# An antibody Fv against immunity protein 8 of a Burkholderiaceae polymorphic toxin system

Target, immunity protein 8 (possibly a single domain): MMKAVLKSVDTGSSVAFEAYWPEDQECFGVWLTVLIGPDDSEGGHYYQILVCTPEWIKKEYLHMGAAWGRHMLIVSSFDSDRIKSEINQYLEGCTGKDFGEIAQKVARIGAWEFEDYQS

Starting antibody Fv: VH: DVQLQESGPGLVKPSQSLSLTCSVTGYSITGGYRWNWIRQFPGNKLEWMGYINYRGNTVYNPSLKNRVSITRDTSKNQFFLKLNSVTAEDTARYYCTRGMFSLAYWGQGTLVTVSA VL: DIVMTQSQKFMSTSVGDRVSITCKASQNIGAQLAWYQQKPGQSPKLLIYSASDRLTGVPDRFTGSGSGTDFTLTINNMKSEDLADYFCQQVPTRPYTFGAGTKLELK

Modelled complex:
């Protein structure tokens, strides 16, 4: 059984995740791009996870009255260690016989790079 | 079904600006991903020019020395390329693309010739 | 900038052959490499991502391998519709960079 592991976190900018700080730690929304793949190989898939706070959701995300809450990690304030811990905790249950099974489980919390691809 | 389509003038004079539009259907440009401009020179060399992401943040190839600007109009679901101070070396086929890193959706490309 | 080198600009092949196209990165990129196919008059088409994963709809005769700096796209049982230019692209580091391409031609 393959197990999913977090291999990298990217902010989408030139700022490394370890150096990233929102201006307001209690009002922010940031899409993180995460590389998640099997524990026994270098490969992986990219997913996006929207890490955000309730104040940001109300102020910035819901300005049109309604929005789907897909692929969100909702936190009370910014804490990079807590964000990684929450992702890793979910990944502990992401096992499968192949990449396809793992990817389906991870896609419940993150937007897979090719989730809407049509050949 | 996601589709991208480039449009704009096919001929631009040296020292002027090149302006292109990418029209997107089947997906909102604010819904995710990075919205890139790629060009392909005579001889097939591909160059990534930059992107505008779903939030409107831009990242540019440093090789373009601040000549490049990428903007968007979310109400029309379009994003734009502007390249200033063009020369004959900017003659290429220009593509708009969607992806996070690997580029699964491409427009058909538009040829832009820079000539007096 | 990470330089992507495809040392073979042209490759002559025949229908039914096994063909291997190589790509070398100037520094370690892990497994974060994509392969594209481009036929005359068409845009590039993504075939392989993460060095070895086929995008949906890509025939299984296309296989990708490698990690670190050395990567290979292999076409088993070459077909006439596989005659095209092939490009590699590194994905972890901006600016995103491509190899110069390898053109497959009939012998």
């Amino acid at each position: 059984m393959m197990k999913a592991v977090l291999k990298s976190v990217d902010t989408g900018s030139s700022v490394a995740f370890e150096a990233y700080w929102p201006e307001d730690q209690e009002c922010f929304g940031v899409w993180l791009t995460v590389l998640i793949g099997p524990d026994d190989s270098e490969g992986g898939h990219y997913y996006q996870i929207l890490v955000c706070t309730p104040e940001w959701i109300k102020k910035e995300y819901l300005h049109m009255g309604a929005a789907w809450g897909r692929h969100m990690l909702i936190v009370s304030s910014f804490d990079s260690d807590r964000i990684k811990s929450e992702i890793n905790q979910y990944l502990e249950g992401c096992t499968g016989k192949d990449f396809g099974e793992i990817a389906q489980k991870v896609a419940r919390i993150g937007a897979w790079e090719f989730e809407d691809y049509q050949s | 079904d996601v589709q991208l389509q480039e449009s704009g003038p096919g001929l631009v004079k040296p020292s002027q600006s090149l302006s292109l539009t990418c029209s997107v259907t089947g997906y909102s440009i604010t819904g995710g991903y990075r919205w890139n401009w790629i060009r392909q020179f005579p001889g097939n060399k591909l160059e990534w020019m930059g992107y505008i992401n779903y939030r409107g943040n831009t990242v540019y190839n440093p090789s373009l020395k601040n000549r490049v600007s990428i903007t968007r109009d979310t109400s029309k679901n379009q994003f734009f390329l502007k390249l200033n101070s063009v020369t004959a070396e900017d003659t290429a086929r220009y593509y708009c693309t969607r992806g996070m890193f690997s580029l699964a959706y491409w427009g058909q490309g538009t040829l832009v010739t820079v000539s007096a | 900038d990470i330089v992507m080198t495809q040392s073979q600009k042209f490759m002559s092949t025949s229908v039914g052959d096994r063909v291997s196209i190589t790509c070398k990165a100037s520094q370690n990129i892990g497994a974060q490499l994509a392969w594209y196919q481009q036929k005359p008059g068409q845009s590039p088409k993504l075939l392989i991502y993460s060095a070895s994963d086929r995008l949906t709809g890509v025939p299984d005769r296309f296989t990708g391998s490698g990690s670190g700096t050395d990567f290979t796209l292999t076409i088993n049982n070459m077909k006439s519709e596989d005659l095209a230019d092939y490009f590699c692209q590194q994905v972890p580091t901006r600016p995103y960079t491509f190899g110069a391409g390898t053109k497959l031609e009939l012998k």

The site combines a strand surface, including target D10, W31, T33, Y46 and Q48, with neighbouring loops and an acidic, aromatic C-terminal stretch from A111 to S119. All structures and binding effects described here are computed rather than measured. Residues are numbered sequentially along each chain, and binder residues are marked heavy-chain or light-chain. Each variant is compared with the working design, the best so far.

## CDR-H1 beside target Q48

Heavy-chain G32R merits attention, because it is predicted to improve binding greatly. Glycine only grazes target Q48, whereas arginine lies against W31 and Q48, hydrogen-bonds to Q48 through backbone and side chain, and forms a salt bridge with E115. Its length and charge appear to outweigh the hydrogen bonds lost elsewhere. This variant becomes the working design.

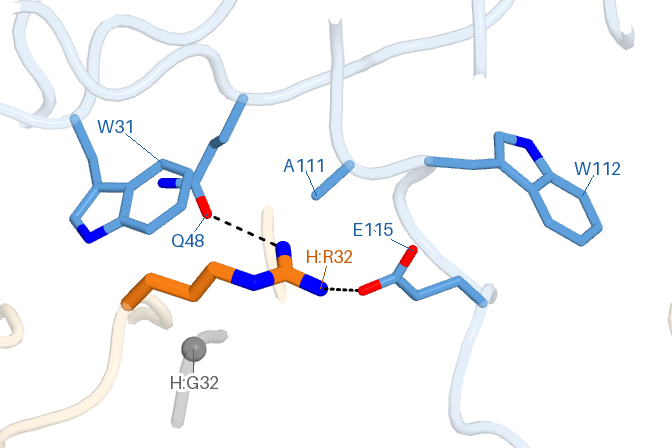
Heavy-chain G32R near target W31, Q48 and E115, with the old side chain gray, the new one orange and target residues blue. Dashes in these pictures mark polar contacts in a single prediction; the description keeps to bonds found in a majority of the models.

## The light chain at target F114 and Y46

Introducing light-chain L55E sharply decreases predicted affinity. The CDR-L2 leucine rests against target F114 and Y117, but the variant yields no reliable model of the complex. A carboxylate is plausibly ill suited to aromatic rings in an already acidic stretch, and leucine stays.

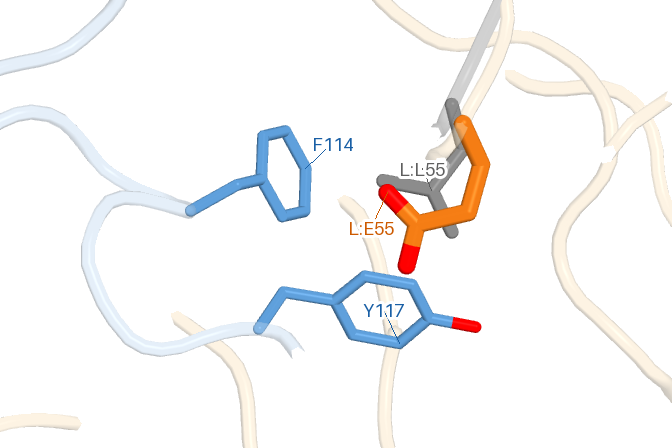
Light-chain L55E, laid onto the earlier design's pose, beside target F114 and Y117.

Given light-chain Y49L, the binder is expected to bind worse. This framework tyrosine contacts target W112 and F114; leucine keeps F114 but trades W112 for H45, and some heavy-chain contacts lapse. The broad ring probably covers this aromatic patch better, and it is retained.

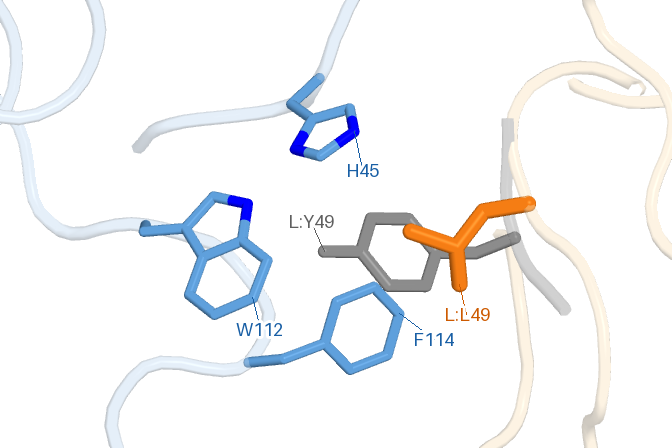
Light-chain Y49L beside target H45, W112 and F114.

Light-chain P92L is of interest, as it impairs modelled binding. The CDR-L3 proline only brushes target Y46, and leucine finds no stable partner. Losses elsewhere include the salt bridge from light-chain R94 to target D10, suggesting that proline, which stays, helps shape the loop.

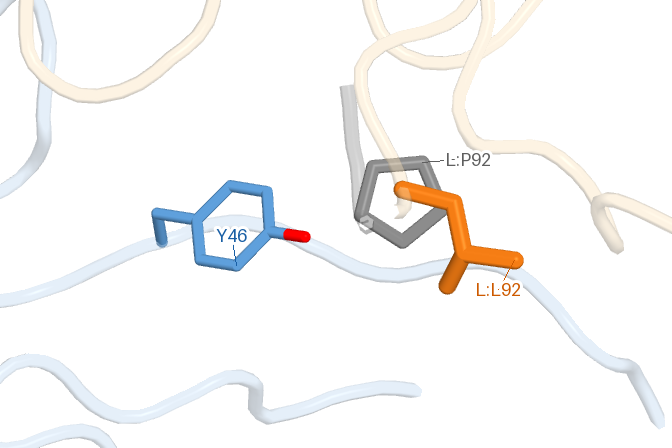
Light-chain P92L near target Y46.

## CDR-H3 and target D10

Introducing heavy-chain F101R increases predicted affinity. Phenylalanine lies against target D10, T33 and Y46. Arginine gives up T33 but keeps the Y46 contact and the backbone hydrogen bond to E113, adding a salt bridge with D10 and a hydrogen bond to Y46. A cation seems to suit this acidic spot better than a nonpolar ring, although light-chain R94 loses its own bridge to D10. The substitution joins the working design.

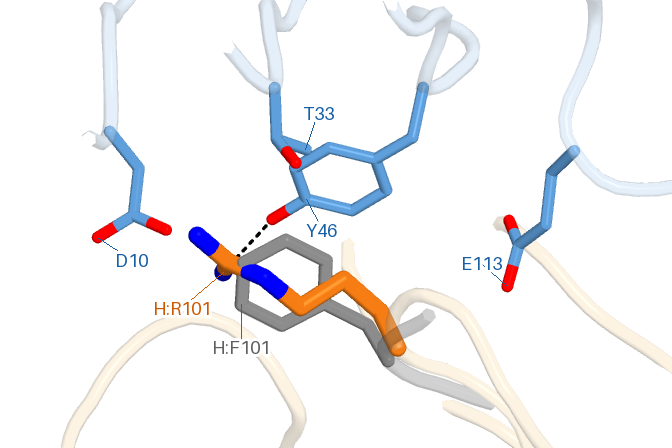
Heavy-chain F101R among target D10, T33, Y46 and E113.

## The heavy chain around target W31 and E115

With heavy-chain R32K + A104R, the binder will likely bind far worse. Lysine keeps the salt bridge with target E115 but loses the W31 contact and the hydrogen bonds to Q48. In CDR-H3, alanine touches target F114 and Y117, while the bulkier arginine reaches only Y117. The pose shifts, and heavy-chain R34 parts from target D10. Either substitution could be responsible, and neither is kept.

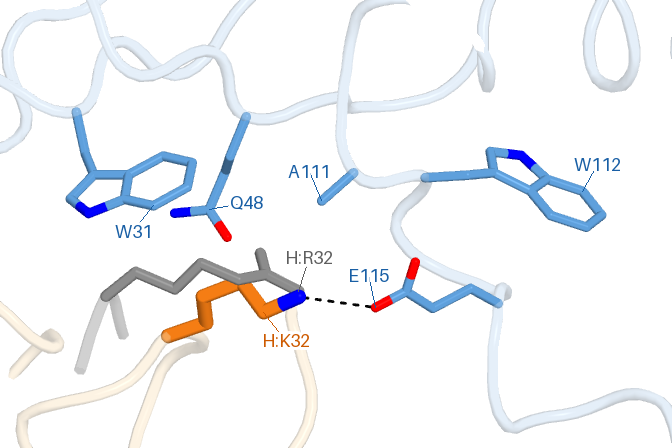
Heavy-chain R32K near target W31, Q48, A111 and E115.

Heavy-chain R32L deserves a look, because it greatly impairs predicted binding. Leucine still meets target W31 and Q48, but the hydrogen bonds to Q48 and the bridge to E115 disappear. This isolated change suggests that nonpolar bulk cannot replace those polar interactions, so arginine remains.

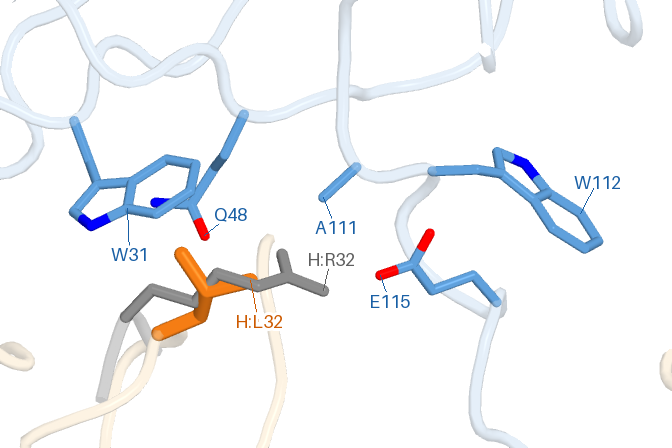
Heavy-chain R32L near target W31, Q48 and E115.

Introducing heavy-chain R32H + R55H lowers computed affinity. The histidine at position 32 retains contact with target W31 and a hydrogen bond to Q48, but not the E115 salt bridge. In CDR-H2, R55 hydrogen-bonds to target Y20 and the G29 backbone, whereas histidine makes no lasting contact. Shorter reach and weaker charge could matter at either position, and both arginines stay.

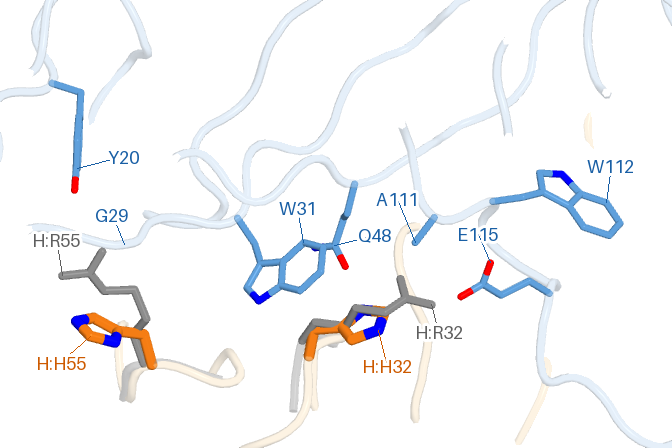
Heavy-chain R32H + R55H with target Y20, G29, W31, Q48 and E115.

## CDR-L1 beside target L35

If given light-chain Q32E, the binder is expected to bind worse. Both side chains lie against target L35 and Y46, so direct contacts do not explain the difference. Added negative charge near an acidic target may contribute, as may the lost backbone hydrogen bond from light-chain G68 to target E42. Glutamine is retained.

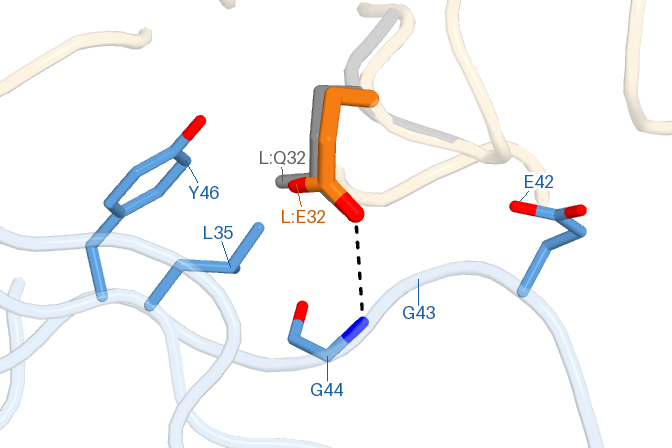
Light-chain Q32E near target L35, E42 and Y46.

## The heavy chain from target G12 to E113

Heavy-chain R34W + M100L merits attention, because the pair improves predicted binding. In CDR-H1, tryptophan exchanges the arginine's salt bridge with target D10 for contact with G12 and T33. In CDR-H3, leucine keeps the methionine's contacts with target Q48 and E113 but releases T33, Y46 and Y47. With heavy-chain R101 already pairing with D10, a ring may be more useful here than another cation. Neither substitution can be credited alone, and both enter the working design.

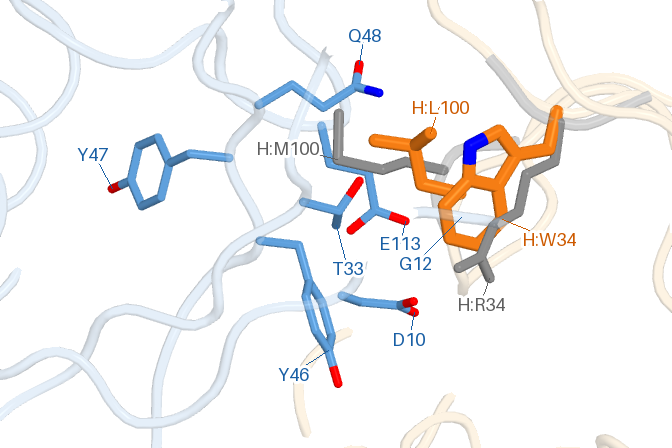
Heavy-chain R34W + M100L among target D10, G12, T33, Y46, Q48 and E113.

Introducing heavy-chain S102T leaves predicted affinity about the same. Both CDR-H3 residues hydrogen-bond through their backbone to target E113. Threonine adds a side-chain bond to E113 but loses contact with F114, perhaps an even exchange. Serine stays.

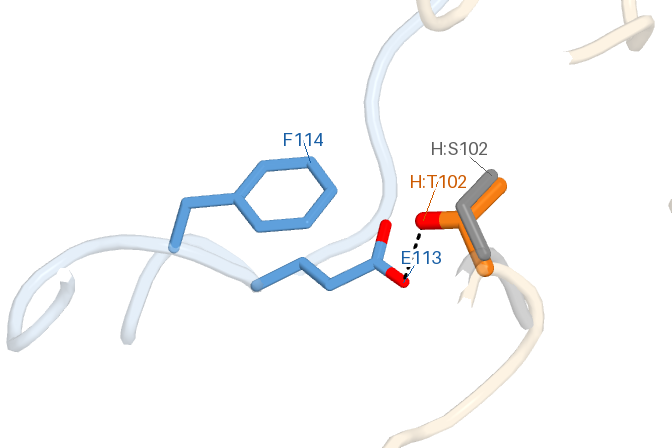
Heavy-chain S102T beside target E113 and F114.

## CDR-L1 and the target loop at G43

Given light-chain Q32I, the binder will likely bind much as before. Glutamine now touches only target L35, while isoleucine also meets G43, G44 and Y46. The wider contact brings no clear gain and is not adopted. Alongside Q32E, this suggests that the position tolerates neutral side chains better than an acid.

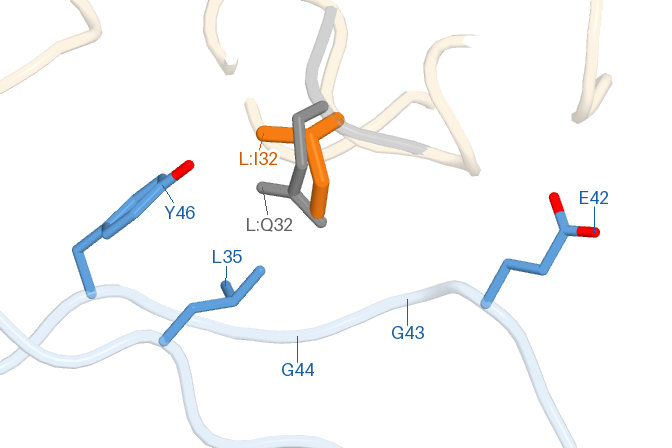
Light-chain Q32I near target L35, G43, G44 and Y46.

Light-chain A31N is of interest, as it barely moves modelled binding. Alanine skims target E42 and G43; asparagine rests on G43 and hydrogen-bonds to the G44 backbone. Such a bond may merely replace one to water, and alanine is retained.

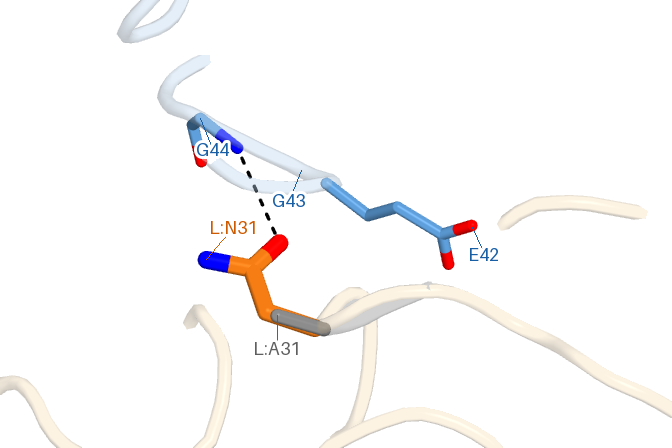
Light-chain A31N beside target E42, G43 and G44.

## Around target D10 and S13

Introducing heavy-chain N57L leaves computed affinity essentially unchanged. Either CDR-H2 side chain leans on target S13, a small polar residue that probably offers leucine little to bury. Asparagine stays.

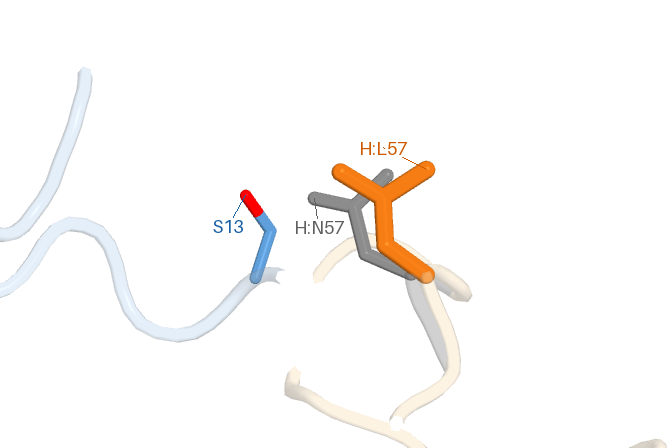
Heavy-chain N57L beside target S13.

With heavy-chain G31L + light-chain R94Y, the binder is expected to bind worse. The CDR-H1 glycine scarcely reaches target W31, while leucine gains a backbone hydrogen bond to it, but neighbouring heavy-chain R32 loses its close fit and backbone bond to target Q48. In CDR-L3, tyrosine replaces the salt bridge to target D10 with a glancing contact. Either loss could explain the result, and neither substitution is kept.

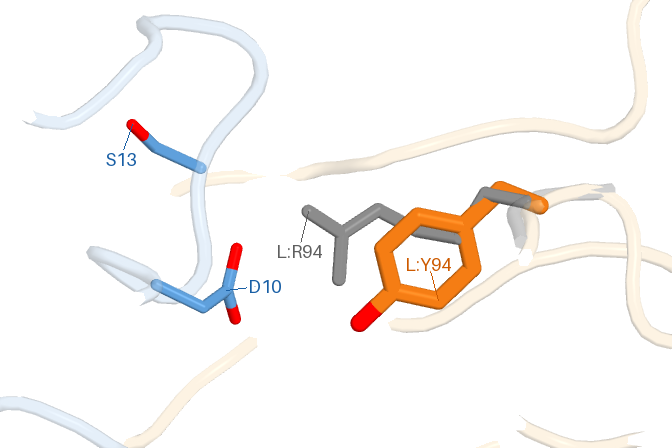
Light-chain R94Y near target D10 and S13.

## The resulting interface

The best design overall carries heavy-chain G32R + R34W + M100L + F101R with the original light chain. It is predicted to bind far better than the start, through a confidently modelled interface.

Final design: VH: DVQLQESGPGLVKPSQSLSLTCSVTGYSITGRYWWNWIRQFPGNKLEWMGYINYRGNTVYNPSLKNRVSITRDTSKNQFFLKLNSVTAEDTARYYCTRGLRSLAYWGQGTLVTVSA VL: DIVMTQSQKFMSTSVGDRVSITCKASQNIGAQLAWYQQKPGQSPKLLIYSASDRLTGVPDRFTGSGSGTDFTLTINNMKSEDLADYFCQQVPTRPYTFGAGTKLELK

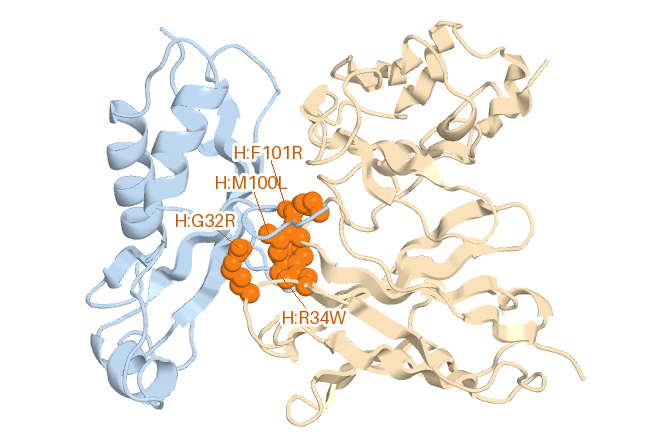
The final complex, with the target pale blue, the binder pale orange and side chains that differ from the start as orange spheres.

The predictions favor long cationic side chains facing this target's acidic residues. Arginine at heavy-chain 32 has the strongest support, joining target W31, Q48 and E115, and arginine at heavy-chain 101 engages D10 and Y46. Light-chain R94 and heavy-chain R98 also bridge to target D10 and D116, respectively, though neither is tested alone. Heavy-chain W34 and L100 are favored as a pair, with tryptophan over target G12 and T33 and leucine against Q48 and E113.

The target's aromatic stretch, W112, F114 and Y117, appears to want a ring at light-chain 49 and a nonpolar side chain at light-chain 55, while proline is preferred at light-chain 92. The predictions argue against acids at light-chain 32 and 55 and against giving up heavy-chain R32. Extra contacts with the target loop at G43 and G44, or a more hydrophobic partner for S13, bring no clear predicted gain.